A lone tryptophan, near the end of a helix, marks one edge of a site on the ribonuclease P protein component from Planctomycetota. The binder is an antibody Fv, numbered sequentially along each chain. All structures and effects on binding here are computed predictions, not laboratory measurements.

Target: MSDPAPDNLRFPKEARLRAKSDFDLVFSDKRTAADHRLVVHGRPHAGAARLGLVVSRKVGGAVTRNRWKRLLREAFRLERHGLPALDLVCIPRPKARPDLAELRRSLRELSARIARQWDPTA

Starting design: VH: QVQLVQSGAEVKKPGASVKVSCKASGYTFTLYPMHWVRQAPGQGLEWMGYIFPLEDDTKYNEKFRGKATMTSDTSASTAYMELSSLRSDDTAVYYCARVTLTRRVAQYWGQGTTVTVSS VL: DIVMTQSPSTLSASVGDRVTITCKASQDIEKYLAWYQQKPGKAPKLLISDATTLQSGVPSRFSGSGSGTEFTLTISSLQPDDFATYFCQQHYSPPTTFGQGTKLEIK

Predicted complex (target, then binder):
Amino acid sequence: MSDPAPDNLRFPKEARLRAKSDFDLVFSDKRTAADHRLVVHGRPHAGAARLGLVVSRKVGGAVTRNRWKRLLREAFRLERHGLPALDLVCIPRPKARPDLAELRRSLRELSARIARQWDPTA
Amino acid sequence: QVQLVQSGAEVKKPGASVKVSCKASGYTFTLYPMHWVRQAPGQGLEWMGYIFPLEDDTKYNEKFRGKATMTSDTSASTAYMELSSLRSDDTAVYYCARVTLTRRVAQYWGQGTTVTVSS
Amino acid sequence: DIVMTQSPSTLSASVGDRVTITCKASQDIEKYLAWYQQKPGKAPKLLISDATTLQSGVPSRFSGSGSGTEFTLTISSLQPDDFATYFCQQHYSPPTTFGQGTKLEIK
């Protein structure tokens, strides 16, 4: 018996970090980059990039958190084929406002910085 | 600096198996998947799969599932690819390759291992 | 899987010629196409990634163009060292797939 897909599954299932153990692995390496919008953690992954989200109540109520999730998923969907081969966990910062174009730029730039931490020749 | 050095050419009879090695140097072996690519005589390149030591993860192109087995020895910085139940159409050059983290393109290649299967 | 189709299969040209090789993808792959050169008995060598970005050490006579589903590799003035087989590769979506190759022969 399959569960109905939640609204937060608008991007491909294979591009999503699914298990707590995957999140724990990403966090354990402590390889991060941040700007004024996001803190991003990243860990090498053999396939295409995958996205996990941690959206704190500190960014706002349920409507605001769901807007963050939707925009981050859309930004990721548009950028993912050009992102480094990383599992990425994105954490919005409380003072930022979500904007699609800016989040796309943040994903590209922050993920590249993390990739260089793992492989300086990247 | 990055080098991938493969084992030498093999001549095998149908039904036998062969194990090709790929020794890596100049980078941290466990942090990158090692890919295997096949090239039959006069033909193009076919992706066979990868092994990723960091995650103990292996993925095969479905065409080669059951034919190829990919393993690694992290202490020797060496990847292996074994082909079982060899047939004449397994005659090919087999390459190991390391892809870049940023673009998933194969920047580093081994020199290739020719496997010839003949009766 | 994304099918990559190259044309022509074989191309004959003289030193000094301008040469163009085409690669078509079975779906939109944006700019995520790579080109490789392979000489007989040697492993492939990466020339271009992201359709247009030349790799370090690759001569400037090589250039790439295209996006979406159609891509070209151009050699502006063919040199004897350019006799080889050329492959395209999509690096858009796993599993990565290659074109069947274009053999460039010198007349």

Candidate 1 is heavy-chain p.Leu31Ile + p.Asp57Val. Leu31 rests against target Trp118, and Asp57 grazes target Ala46. Put simply, the pair is predicted to make this binder stick more tightly, and it becomes the working design. Ile31 keeps the tryptophan contact and Val57 has no steady partner, so the contacts leave the gain unexplained.

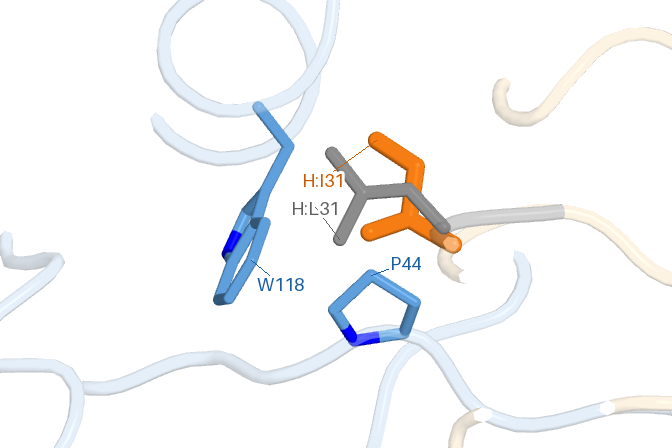
Heavy-chain p.Leu31Ile beside target Pro44 and Trp118, with the old side chain gray, the new one orange and target residues blue. Only one of the repeated predictions is pictured each time, with dashes for its possible hydrogen bonds; the text counts only contacts that most of the models share.

Candidate 2 is heavy-chain p.Tyr50Phe + light-chain p.Glu30Leu. Tyr50 lies against target Ala46, while Glu30 skims target His81. Our model suggests that these edits hardly affect recognition, and neither is kept. Phe50 still covers Ala46 and Leu30 makes no lasting contact, so the tyrosine hydroxyl seems dispensable.

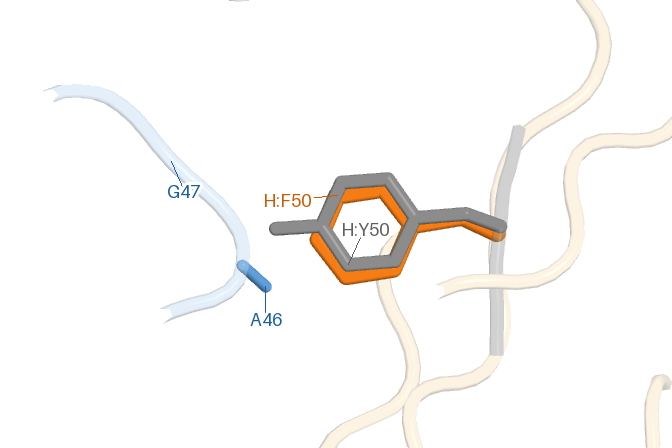
Heavy-chain p.Tyr50Phe beside target Ala46 and Gly47.

Candidate 3 is heavy-chain p.Phe52Thr + p.Arg103Ser. Phe52 spans target Pro44, His45 and Ala46, and Arg103 brushes target Gly82. The modelled interface after these edits is plausibly far less stable, so both are dropped. Neither new residue holds the target, heavy-chain Leu54 leaves target Arg43, and heavy-chain Leu101 loses its packing against target Ala85 and Leu86. Threonine is probably too small to replace the ring, though the serine may share the blame.

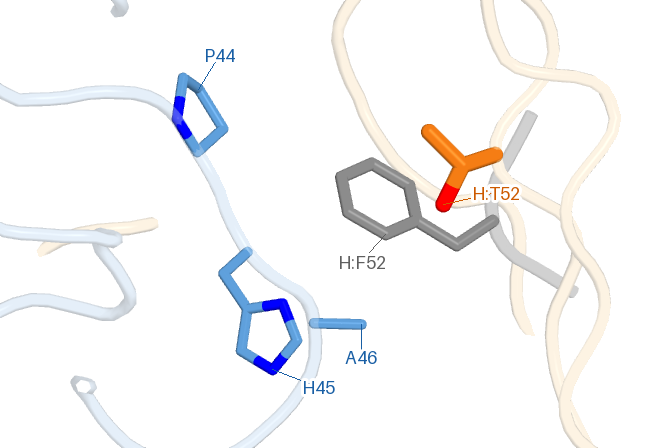
Heavy-chain p.Phe52Thr beside target Pro44, His45 and Ala46.

Candidate 4 is heavy-chain p.Tyr50Trp + p.Thr102Leu. The old residues touch target Ala46 and Ala122, respectively. Put simply, the binder is expected to stick about as before, and the working design stands. Trp50 stays on Ala46, while Leu102 adds target Pro84 and Ala112. Extra contacts evidently need not bring a gain, unless the two edits offset each other.

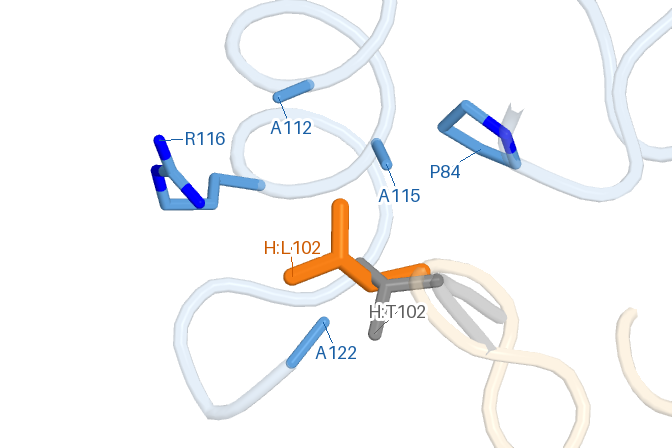
Heavy-chain p.Thr102Leu among target Pro84, Ala112 and Ala122.

Candidate 5 is heavy-chain p.Arg98Thr + p.Leu101Tyr. Arg98 only just reaches target Asp119. Leu101 nestles against target Ala85, Leu86 and Ala115, with a backbone-to-backbone hydrogen bond to Ala85. Our model suggests that the pair hinders recognition, and it is set aside. Thr98 has no regular contact, and Tyr101 keeps the bond but packs against target Pro84 and Ala115. Heavy-chain Pro33 and Arg104 also lose packing. The aromatic ring may fit poorly where leucine sat.

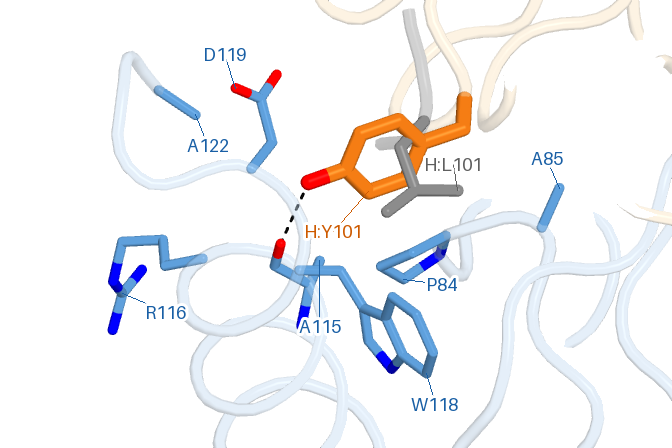
Heavy-chain p.Leu101Tyr among target Pro84, Ala85 and Ala115.

Candidate 6 is heavy-chain p.Glu55Leu + light-chain p.Pro94Ile. Glu55 hydrogen-bonds to target His45 and the backbone of target Ala46, despite the like charge of target Asp87 nearby. Pro94 sits against target Gly47 and Ala48. The resulting interface is predicted to be far less stable, and the edits are discarded. The binder cannot be placed reliably, so no new contacts can be read. Leucine cannot make glutamate's hydrogen bonds, a possible cause, but losing the rigid proline could also matter.

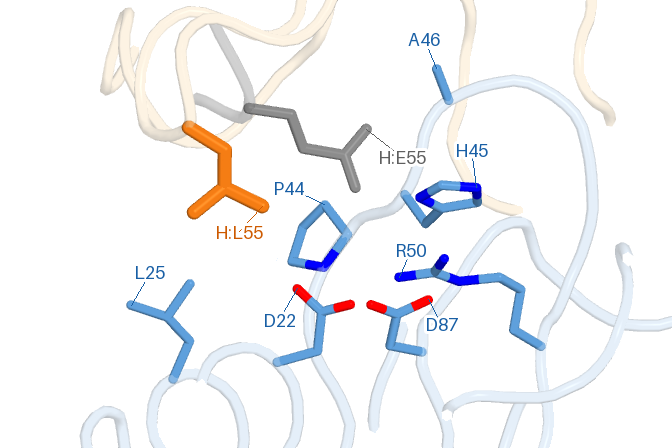
Heavy-chain p.Glu55Leu with target His45, Ala46, Arg50 and Asp87.

Candidate 7 is light-chain p.Tyr32Trp + p.Ser93Ala. Tyr32 covers target His81 and Gly82, and Ser93 grazes that histidine. Put simply, the edited binder is predicted to hold on much as before, so nothing is carried forward. Both replacements repeat the old contacts, suggesting that either aromatic ring suffices here.

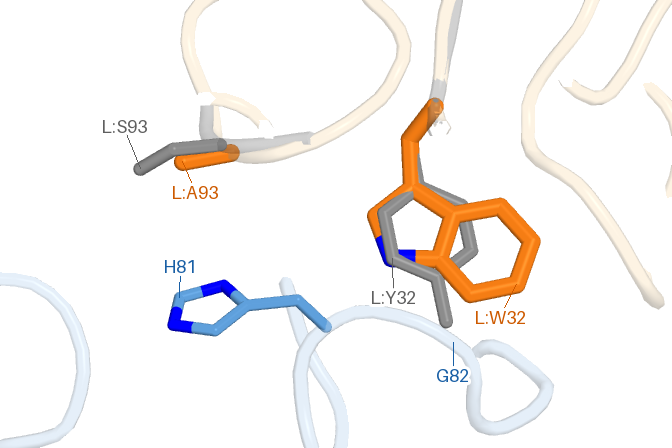
Light-chain p.Tyr32Trp + p.Ser93Ala beside target His81 and Gly82.

Candidate 8 is heavy-chain p.Arg98His + light-chain p.Tyr92Gln. Arg98 brushes target Asp119, while Tyr92 both packs against and hydrogen-bonds to target Asn8 and His81. Our model suggests that recognition suffers, and the working design is unchanged. His98 finds no steady partner. Gln92 retains packing and its backbone bond to His81, but loses Asn8 and the side-chain bond to His81. Those losses may explain the decline, although neither edit is tested alone.

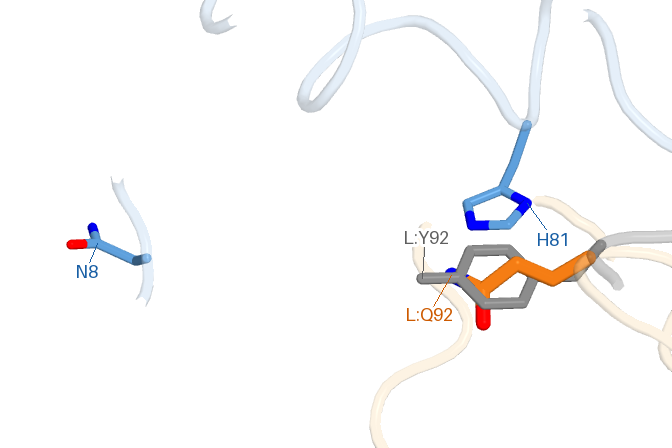
Light-chain p.Tyr92Gln beside target Asn8 and His81.

Candidate 9 is heavy-chain p.Tyr32Gln + p.Leu101Ile. Tyr32 leans on and hydrogen-bonds to target Asp119, and Leu101 meets target Ala85, Leu86 and Ala115. The computed interface is plausibly more stable, and both edits enter the working design. Gln32 keeps the hydrogen bond. Ile101 preserves the backbone bond to Ala85 and packs against target Pro44 and Ala115. Its branching may suit this nonpolar patch, but the credit cannot be separated from Gln32.

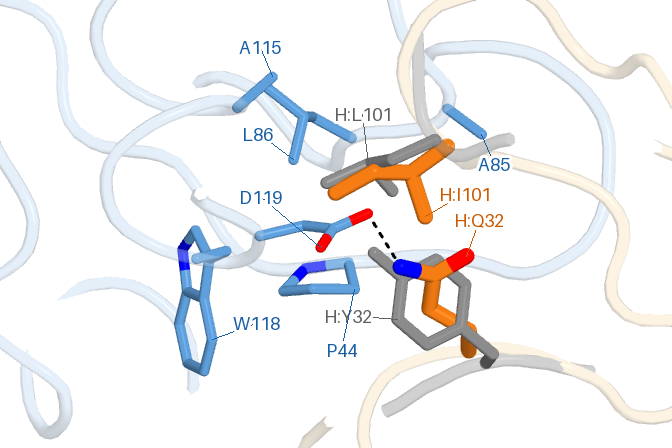
Heavy-chain p.Tyr32Gln + p.Leu101Ile among target Pro44, Ala85, Ala115 and Asp119.

Candidate 10 is light-chain p.Tyr92Asp + p.Pro94Thr. Tyr92 engages target Asn8 and His81, and Pro94 rests on target Gly47 and Ala48. Put simply, this binder is expected to stick far less tightly, and it is rejected. Neither replacement keeps a steady contact, and target Gly82 loses its ties to heavy-chain Arg103 and light-chain Tyr32. Small polar side chains probably cannot replace the packing surfaces of the two rings.

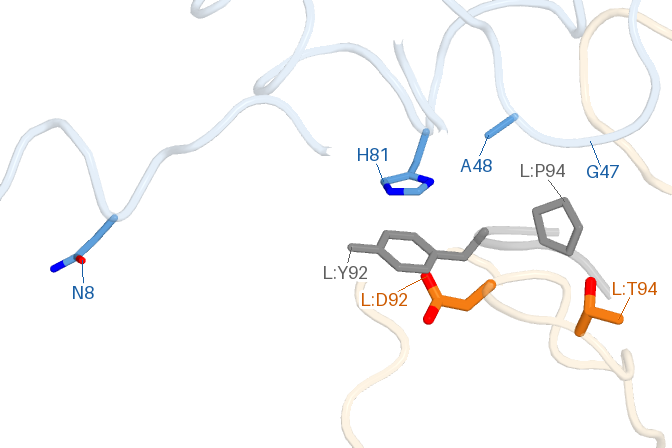
Light-chain p.Tyr92Asp + p.Pro94Thr with target Asn8, Gly47, Ala48 and His81.

Candidate 11 is heavy-chain p.Phe52Leu + p.Glu55Pro. Both old residues hold target His45 and Ala46, with Phe52 also on target Pro44. Our model suggests that the edits hinder recognition, so neither stays. Leu52 loses steady contact, and Pro55 merely skims target Leu25 and Arg43. Contacts appear at target Trp118 and Pro120, while heavy-chain Gln32 and Leu54 lose theirs. The binder seems to shift once its hold around His45 is gone.

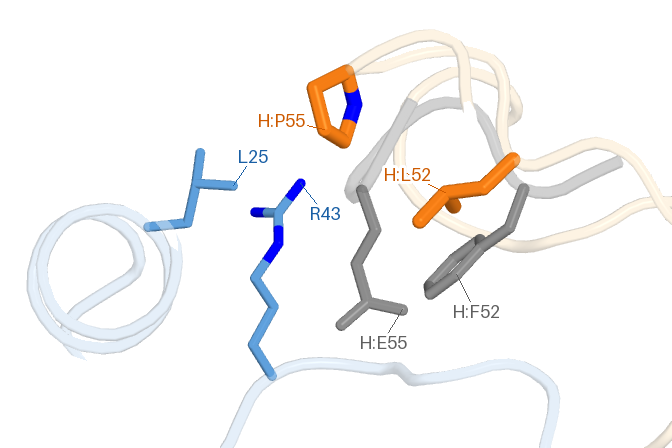
Heavy-chain p.Phe52Leu + p.Glu55Pro near target Leu25 and Arg43, with the old binder overlaid on the new pose.

Candidate 12 is heavy-chain p.Ile101Ala + light-chain p.His91Ala. Ile101 touches target Pro44 and Ala115, and His91 grazes target His81. The predicted interface is plausibly less stable, leaving the working design as it is. Ala91 still grazes His81, while Ala101 keeps only the backbone bond to target Ala85. Alanine likely leaves too much of the patch uncovered, though heavy-chain Arg103 and Arg104 also lose contacts.

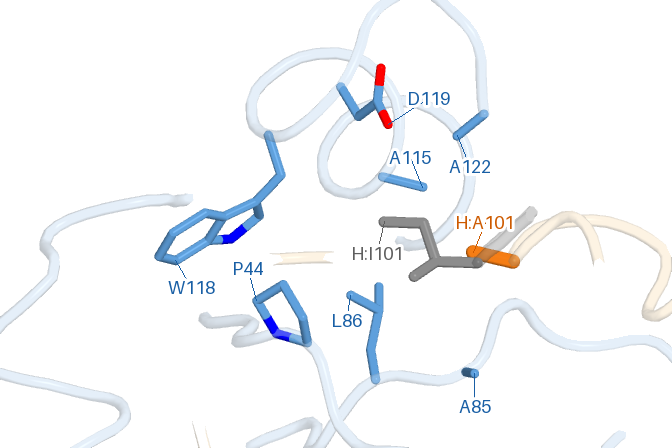
Heavy-chain p.Ile101Ala among target Pro44, Ala85 and Ala115.

Candidate 13 is heavy-chain p.Gln32His + p.Thr102Met. Gln32 hydrogen-bonds to target Asp119, and Thr102 touches target Ala122. Put simply, the pair is predicted to tighten binding, and it joins the working design. His32 packs against Asp119, while Met102 lies along the target helix at Ala112, Ala115 and Arg116. Flexible methionine may follow this helix better than the branched leucine of candidate 4, though the accompanying edits differ.

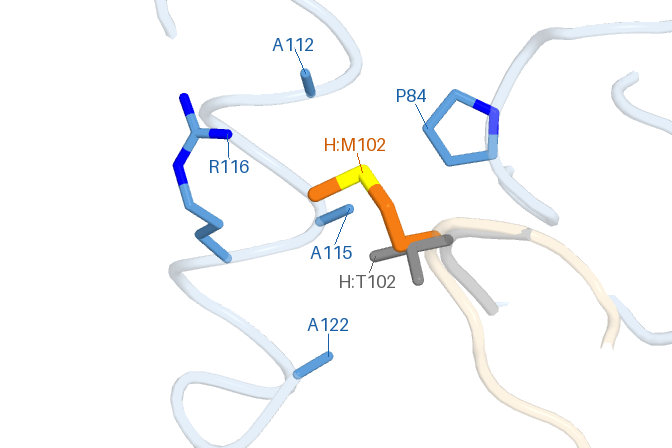
Heavy-chain p.Thr102Met among target Ala112, Ala115, Arg116 and Ala122.

Candidate 14 is heavy-chain p.His32Tyr + p.Met102Thr, restoring two starting residues. His32 rests on target Asp119, and Met102 on the target helix. Our model suggests that this greatly hinders recognition, and it is not adopted. Tyr32 only brushes target Trp118 and Asp119, as Thr102 does target Leu83, Pro84 and Ala115. Both made firmer contacts in the starting design, so their fit may depend on neighbors such as heavy-chain Ile101.

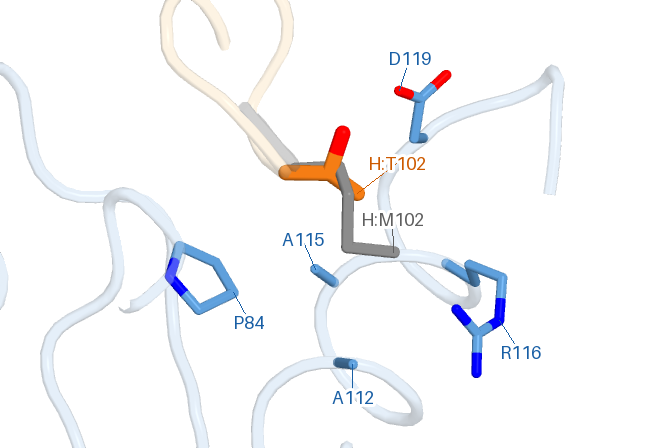
Heavy-chain p.Met102Thr among target Pro84, Ala112, Ala115 and Arg116.

The best design is candidate 13, predicted to bind far better than the start, with a confidently modelled interface. It carries heavy-chain p.Leu31Ile + p.Tyr32His + p.Asp57Val + p.Leu101Ile + p.Thr102Met and an unchanged light chain.

Final design: VH: QVQLVQSGAEVKKPGASVKVSCKASGYTFTIHPMHWVRQAPGQGLEWMGYIFPLEDVTKYNEKFRGKATMTSDTSASTAYMELSSLRSDDTAVYYCARVTIMRRVAQYWGQGTTVTVSS VL: DIVMTQSPSTLSASVGDRVTITCKASQDIEKYLAWYQQKPGKAPKLLISDATTLQSGVPSRFSGSGSGTEFTLTISSLQPDDFATYFCQQHYSPPTTFGQGTKLEIK

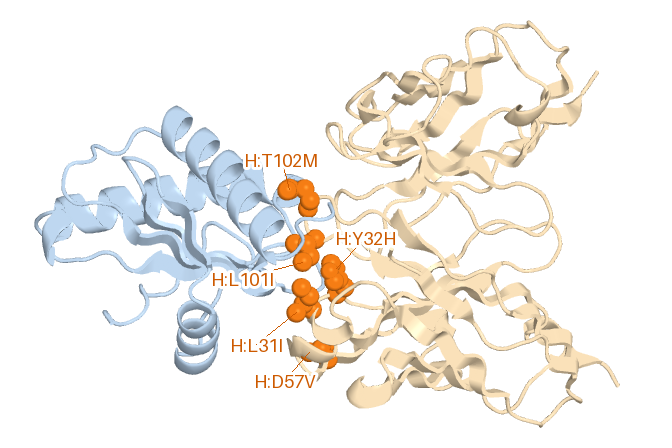
The final complex, with the target pale blue, the binder pale orange and side chains that differ from the start as orange spheres.

On the heavy chain, the predictions favor a medium aliphatic residue, Ile101, between target Pro44 and Ala115, backbone-bonded to target Ala85. They also favor flexible Met102 along the target helix together with His32 at target Asp119, aliphatic Ile31 on target Trp118, and aromatic Phe52 with hydrogen-bonding Glu55 around target His45. On the light chain, they favor Tyr92 and an aromatic residue 32 at target His81, with Pro94 against target Gly47 and Ala48. Heavy-chain position 50 appears to accept each aromatic tried. With the caution that all edits come in pairs, the predictions disfavor alanine or tyrosine at heavy-chain 101, nonpolar replacements for heavy-chain Glu55, and removing the rings of heavy-chain Phe52 or light-chain Tyr92 and Pro94.